Our target is indolepyruvate ferredoxin oxidoreductase from a Candidatus Bathyarchaeota archaeon.

Here is its sequence: MIEVRGKKKTLDLMIAGVGGQGNVSASRIVGTALIEAGYKVSIGETFGMSQRGGAVVSHIRASKELPPPPLIPPMGADIVVGLEPMETLRTVLHYLTPGGTVITSVRPITPPEVNLGQAKYPKVEELLEAMRKLASKVISFDVYELAARAGSLQSANMVILGALSATGKIPCDEELLKKTIAERWPRAKEVNLKAFELGRDEALKQLKGE

And here is our starting minibinder, 75 residues long: RRYMVLVMAPINVDDEEEAQELAEEANDPEEVDDEELDEVWDLFEDLADELADLDDDDDDDDDAEYHLFYFIYPV

Here is the predicted structure of the unmutated complex.
């Protein structure tokens, strides 16, 4: 392996989900905060084709040196974060670096073929078990339960950003993320910041082995 | 504050390796200010919402992937 000085990445992050879960808004928050922290940021978004609620996968790459290419190569993600458990596993299988970190919601959003009886949605515990075989750490919880406690299901993406922040793998401090969230949605800042804090606290609990 | 921004138009490809090659070939960033950067983010979110909401029975390209690429850094 050739190590190239000044091209060492600081973060390769994937955010996985389905349409309507706020993937791109989460990418904007992380990207904006990393720019404010002095990083060069590259973001690539890919969209699951033409199906209602199709897959959305965000590639977020940060570096102090040169902006990396916007798509993370296979097996190159340091962290996979997922708002939908099946889409999380699909992303982990293709993109997670061996021994990387996974954060996933455990609440399914079933795709049309499952709703029409043309396919089965696996048991979520089987999805989590597969992730644990590939990751050194899997943080899992019902992201939407915490969003409801914060006051809005639409804040589920902020819950998972809080969990992500708790890992310490985002190279900007928690306060900058919270500032970015509050500035983006001034009228929803209380709900979004509460959601962030609930997710952070849940992830901290799991990181301690609670 | 000034930034360098690259935004690709949506790319209709069904092969990740081809998407990676196209993303690496995209290399024409523009310099923008804070207000222009917010407009770029808003455009990006609007396009992403449109692409994420495609569920029309008339969609003829089931394998298409759409890529919205950009990079940003302060100057």
């Amino acid at each position: 392996m050739i190590e190239v000085r000044g091209k060492k990445k600081t973060l390769d992050l994937m955010i996985a989900g389905v349409g309507g879960q706020g993937n791109v808004s989460a990418s904007r928050i992380v990207g904006t905060a990393l720019i404010e922290a002095g990083y060069k940021v590259s973001i690539g978004e890919t969209f699951g084709m033409s199906q209602r609620g199709g897959a959305v996968v965000s590639h977020i790459r940060a570096s102090k040196e040169l902006p990396p290419p916007p798509l993370i190569p296979p097996m190159g993600a340091d962290i996979v974060v997922g708002l939908e458990p099946m889409e999380t596993l699909r992303t982990v299988l293709h993109y997670l670096t061996p021994g990387g970190t996974v954060i996933t919601s455990v609440r399914p959003i079933t795709p049309p073929e499952v709703n029409l009886g043309q396919a089965k949605y696996p048991k979520v515990e089987e999805l989590l078990e597969a992730m644990r075989k590939l990751a050194s750490k899997v943080i899992s919880f019902d992201v939407y339960e915490l969003a409801a406690r914060a006051g809005s299901l639409q804040s589920a993406n902020m819950v998972i950003l809080g969990a992500l922040s708790a890992t310490g793998k985002i190279p900007c401090d928690e306060e900058l993320l919270k500032k970015t969230i509050a500035e983006r949605w001034p009228r929803a800042k209380e709900v979004n910041l509460k959601a962030f804090e609930l997710g952070r606290d849940e992830a901290l609990k799991q990181l301690k082995g609670e | 504050r000034r930034y360098m921004v690259l935004v690709m138009a949506p790319i209709n490809v069904d092969d990740e390796e081809e998407a990676q090659e196209l993303a690496e070939e995209a290399n024409d960033p523009e310099e923008v200010d804070d207000e222009e950067l917010d407009e770029v983010w808003d455009l990006f979110e609007d396009l992403a919402d449109e692409l994420a909401d495609l569920d029309d029975d008339d969609d003829d390209d089931d394998d298409a992937e759409y890529h919205l690429f950009y990079f940003i850094y302060p100057v």

Every structure and binding effect that follows is computed rather than measured.

We begin with the binder substitution F71V, in strand 4, where the phenylalanine rests against the target's S42. F71V is predicted to improve binding greatly. The valine meets the target's P67 instead, and binder Y66 gains contact with target F47. A compact, beta-branched side chain may let the strand settle better. This mutant becomes the running best.

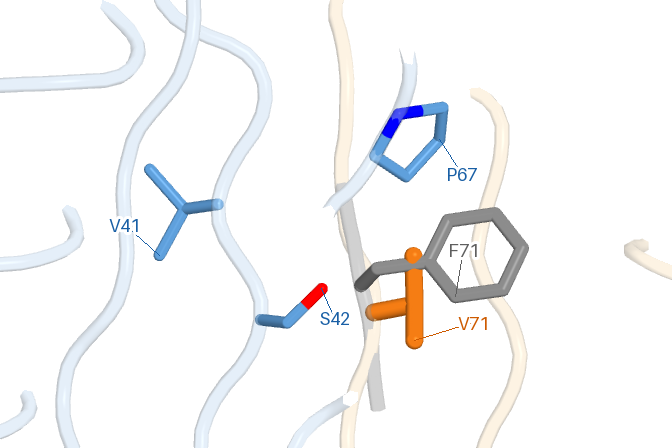
F71V beside target V41, S42 and P67, with the old side chain gray, the new one orange and the target's residues blue. Throughout, dashed lines are the polar contacts of just the one model drawn; the discussion ignores those that don't recur across predictions.

Next door, I72V shortens a residue that touches the target's I35 and makes a backbone hydrogen bond with its V41. The model gives much improved binding. Valine keeps both contacts, and binder V71 now reaches target P70, so trimming one carbon perhaps allows a closer fit. We carry both valines forward.

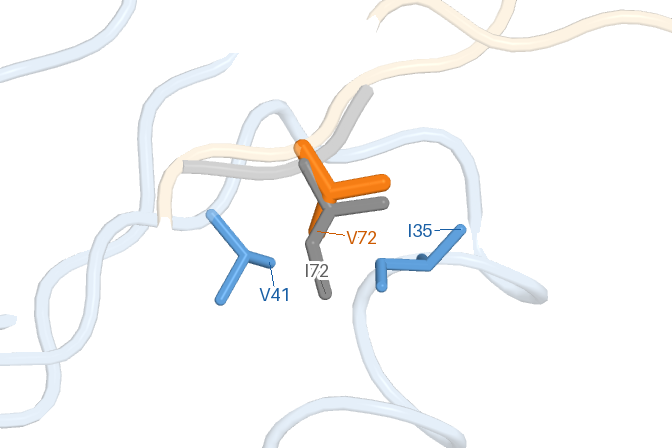
I72V with target I35 and V41.

Further along the strand, P74I replaces a proline that only grazes the target's I35 and Y39. Computed against the running best, the outcome is strongly negative. Isoleucine finds no lasting partner, the binder shifts, and its Y3 leaves target I35. Proline's rigid backbone may be holding this end in place, and we keep it.

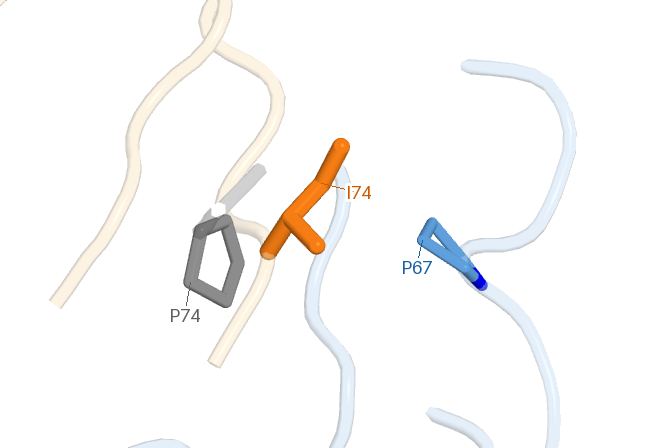
P74I near target P67, with the old binder laid onto the new pose.

Now to helix 2 and E45S. This binder glutamate lies against the target's R28, forms salt bridges with its R28 and R184, and hydrogen-bonds to its S25. In the model, the substitution probably impairs binding severely. Serine scarcely reaches target V24 and R28, and presumably lacks both the length and the charge to sustain that network.

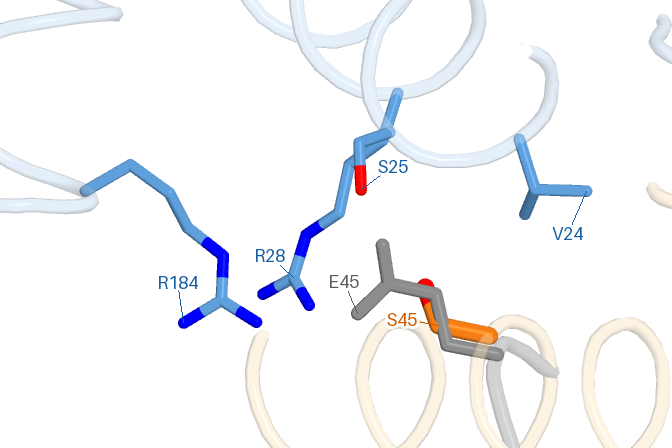
E45S among target V24, S25, R28 and R184.

In helix 1, A19V enlarges an alanine that just brushes the target's L71. The predicted direction for binding is sharply downward. Valine does sit against that leucine, but binder A23 loses it, and binder A26 and V71 lose target P70. The added bulk may push its neighbors off this target loop.

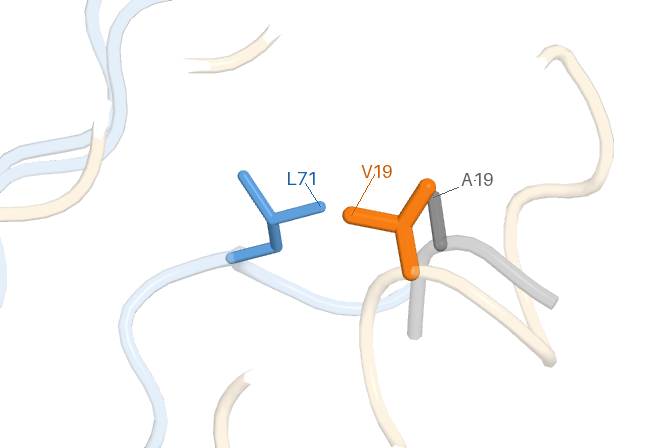
A19V beside target L71.

The next mutant combines A19L, A26V and E65M. The original residues respectively skim the target's L71, touch its P70 and touch its M49. Together, the substitutions are expected to weaken binding greatly. The new side chains all contact those same partners, yet binder V71 again loses target P70. Crowding at position 19 would fit, though we cannot single out one substitution.

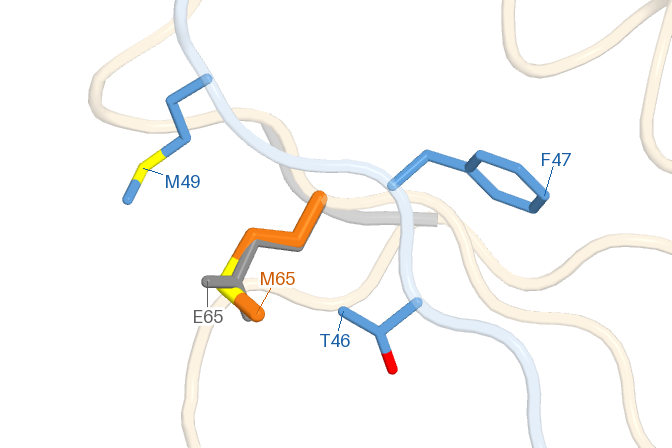
E65M with target T46, F47 and M49.

Back in strand 4, Y66L changes a tyrosine that leans on the target's F47 and shares a backbone hydrogen bond with it. The model returns badly impaired binding. Leucine preserves both interactions and even adds target M49, while helix 1 contacts rearrange. An aromatic ring may simply be the better partner for that phenylalanine.

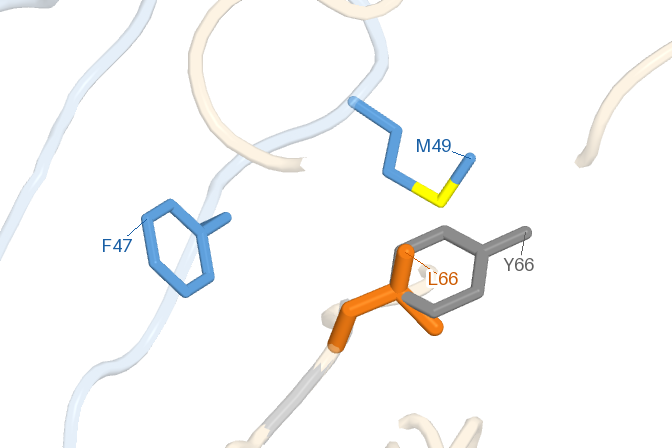
Y66L with target F47 and M49.

What about F69I, in the same strand, where the binder's ring lies against target P70 and L71? Compared with the running best, the computed outcome is negative. Isoleucine reaches both residues, but binder A26 loses the proline. Perhaps the broad ring covers this hydrophobic patch better.

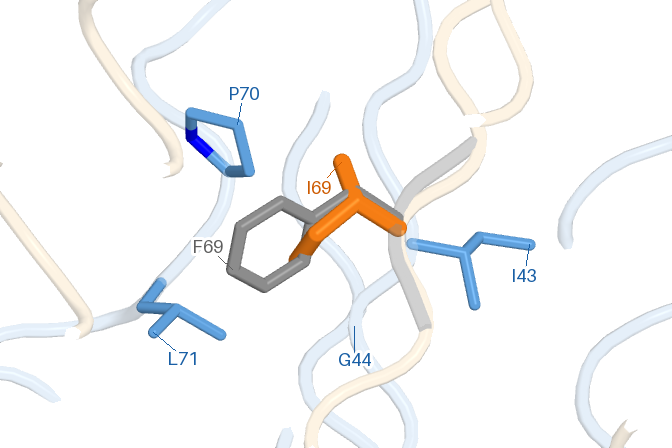
F69I with target I43, G44, P70 and L71.

D62L takes us to a binder loop, where aspartate makes only glancing contact with the target's Q51. Going by the prediction, it probably impairs binding. Leucine engages that glutamine no better, so the cost may come from leaving a greasy side chain with little to bury against.

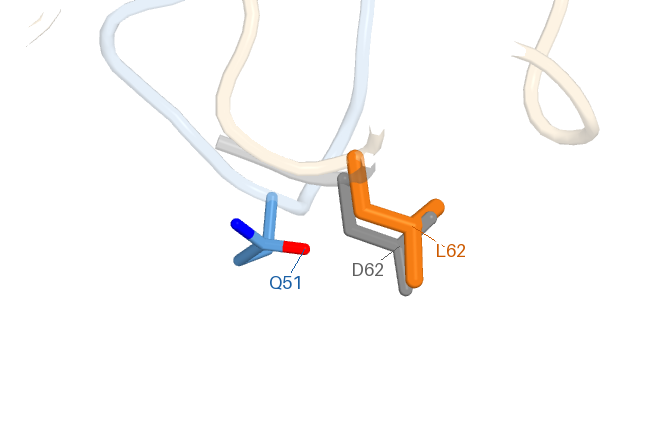
D62L near target Q51.

D62N turns that same loosely engaged aspartate into its amide. Predicted binding moves in neither direction to speak of. Asparagine has no persistent target contact, and its similar result suggests that polarity matters more here than charge. The running best keeps its aspartate.

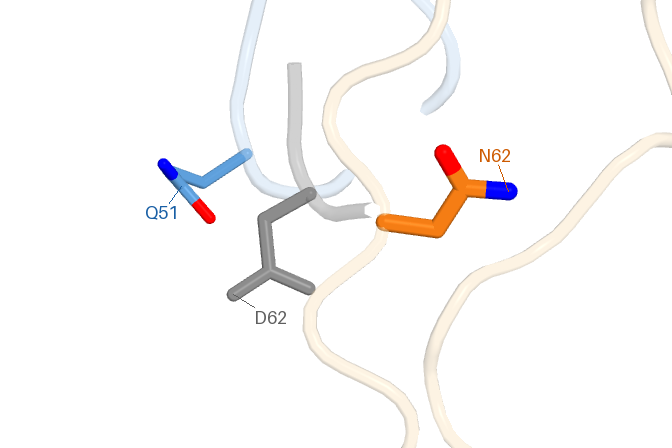
D62N near target Q51.

With E45T we revisit the binder glutamate that holds target S25, R28 and R184. This substitution is predicted to weaken binding markedly. Like serine, threonine only grazes target V24 and R28. A short, neutral hydroxyl side chain seems no replacement for a carboxylate beside these arginines.

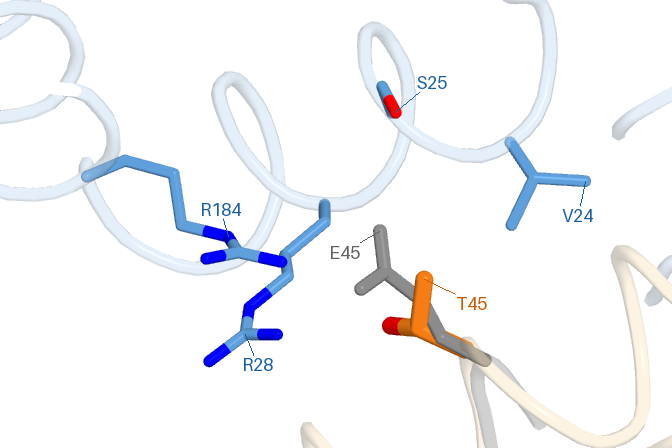
E45T among target V24, S25, R28 and R184.

Now take E45D, D63V and V71Q together. Besides that same glutamate, they replace a loop aspartate with no regular partner and the valine touching target P67 and P70. The model reports heavily impaired binding. Binder D45 keeps the salt bridges but loses target S25, and binder V63 merely brushes target S50. The glutamine hydrogen-bonds to the target's S42 and the backbone of its P68, giving up the valine's hydrophobic contacts. Shorter reach at 45 or polarity at 71 could be responsible, but we cannot separate the three changes.

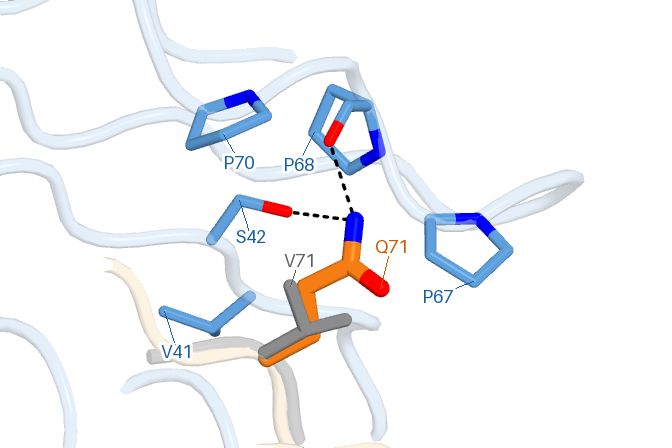
V71Q with target V41, S42, P67, P68 and P70.

Another mutant brings A23K in helix 1, A26G in a loop and D42R in helix 2. Both alanines touch the target's P70, the first also touches its L71, and the aspartate pairs with its R28. Against the running best, the computed result is strongly negative. Lysine retains only the proline, glycine loses contact, and the salt bridge disappears. Arginine facing arginine plausibly repels, although its share of the loss is unknown.

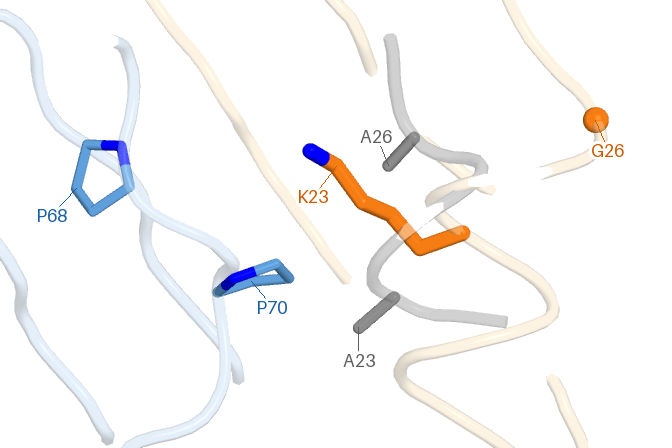
A23K and A26G near target P68 and P70, with the old binder laid onto the new pose.

Y73F removes the hydroxyl from a strand 4 tyrosine that lies against the target's K40 and P67. According to the model, it probably impairs binding. Phenylalanine keeps both partners, while over in helix 1, binder E16 lets go of target P74 and H94. The local contacts do not tell us why the hydroxyl matters.

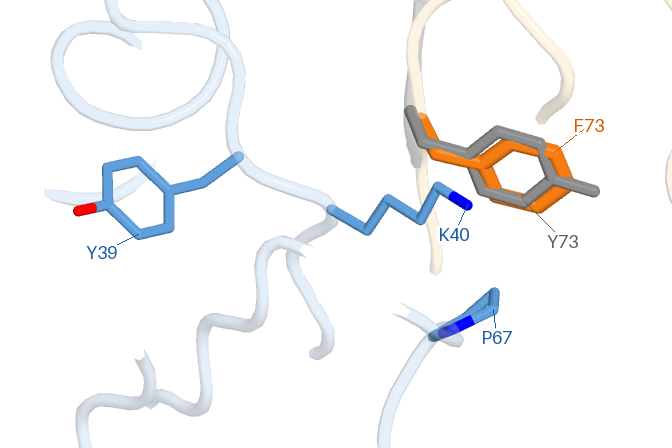
Y73F with target Y39, K40 and P67.

D56R reverses the charge of a helix 2 residue that has no stable hold on the target. Predicted binding heads steeply downward. Arginine finds no partner either, and although some helix 1 contacts change, they offer no clear explanation. The running best still carries just F71V and I72V.

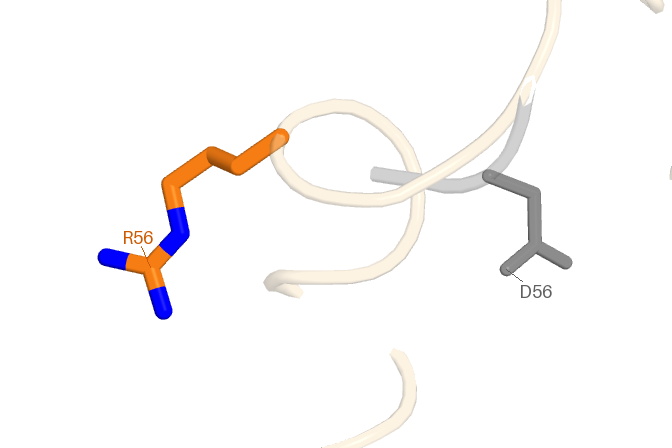
D56R with the old binder laid onto the new pose and no target residue close enough to draw.

Next come A52E in helix 2, and E65I and Y70I in strand 4. The alanine touches the target's F47 and the glutamate its M49, while the tyrosine rests on its I43 and shares a backbone hydrogen bond with it. Together, these substitutions are predicted to improve binding. Binder E52 keeps target F47, extends to target G19 and V56, and hydrogen-bonds to the backbone of target G20. Both isoleucines retain their predecessors' contacts. Glycine-rich loops often expose backbone amides that suit a carboxylate, so the longer reach at 52 may help, but the gain belongs to the combination. All three substitutions join the running best.

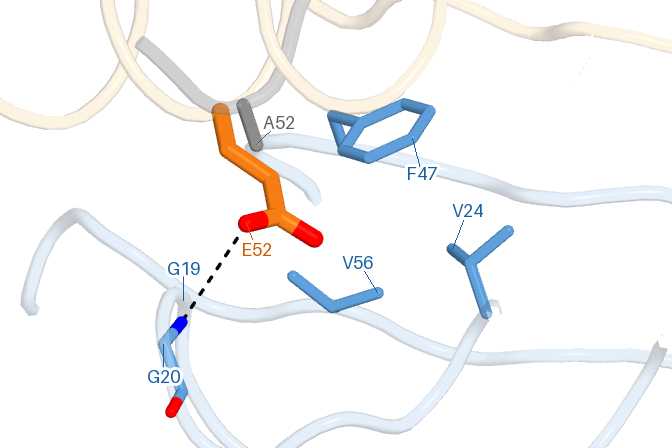
A52E among target G19, G20, V24, F47 and V56.

A64R puts a long, positive side chain in a binder loop, where alanine only skims the target's F47 and G48. The model shows essentially unaltered binding. Arginine stays just as marginal to those residues, perhaps because it can point into solvent. We keep the alanine.

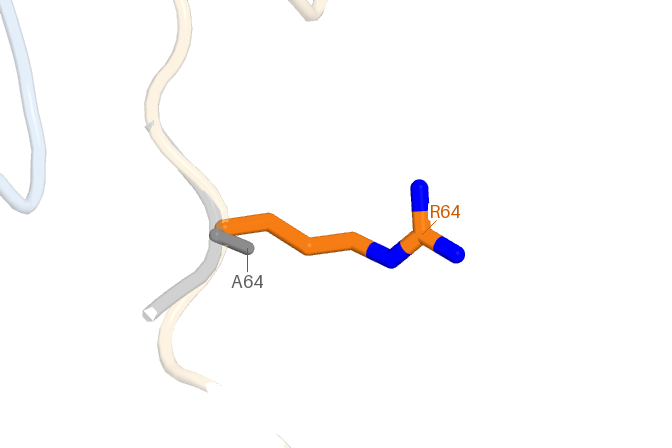
A64R, with no target residue near enough to draw.

D14E lengthens an acidic residue in another binder loop, one with no consistent partner on the target. Computed against the running best, the outcome is about flat. Glutamate makes no lasting contact either, as we might expect for a conservative change outside the interface. The aspartate stays.

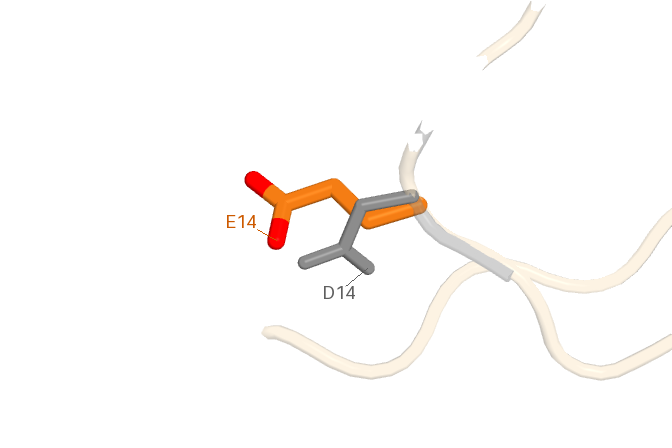
D14E, with no target residue close enough to appear.

Our best design overall therefore carries A52E, E65I, Y70I, F71V and I72V. It is predicted to bind far better than the starting design, and its interface is modelled with confidence.

Here is its sequence: RRYMVLVMAPINVDDEEEAQELAEEANDPEEVDDEELDEVWDLFEDLADELEDLDDDDDDDDDAIYHLFIVVYPV

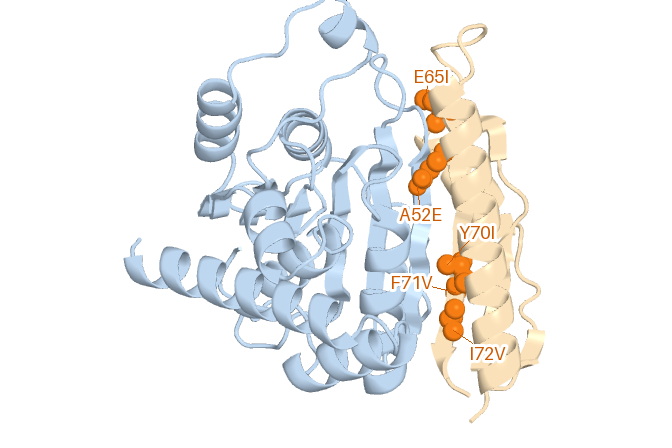
The whole final complex, with the target pale blue, the binder pale orange and the side chains that differ from the start as orange spheres.

So what does this target want from a binder? The predictions favor a strand that pairs with its own, with backbone hydrogen bonds from binder positions 66, 68, 70 and 72 to target F47, E45, I43 and V41. Along that binder strand, they prefer compact valines at 71 and 72, aromatic rings at 66 and 69, tyrosine at 73 and proline at 74.

They also favor an acidic face on binder helix 2. Its D38, D42 and E45 gather around target R28, and glutamate at 45 has the length and charge to engage target S25 and R184 as well. Beside them, binder W41, F44, A48 and L51 cover the hydrophobic surface formed by target V24, I43 and F47. A glutamate at binder position 52, reaching the target's glycine loop, is favored in company with isoleucines at 65 and 70. Where the binder meets the target's P70 and L71, the preferred design keeps small alanines at 19, 23 and 26, although only 19 is tested alone.

Finally, the predictions steer us away from extra bulk at binder position 19, short neutral side chains at 45, a greasy residue at 62, and arginine at 56 and possibly 42. They also caution us against judging a side chain by its own contacts, since a new one can come with losses elsewhere in the interface.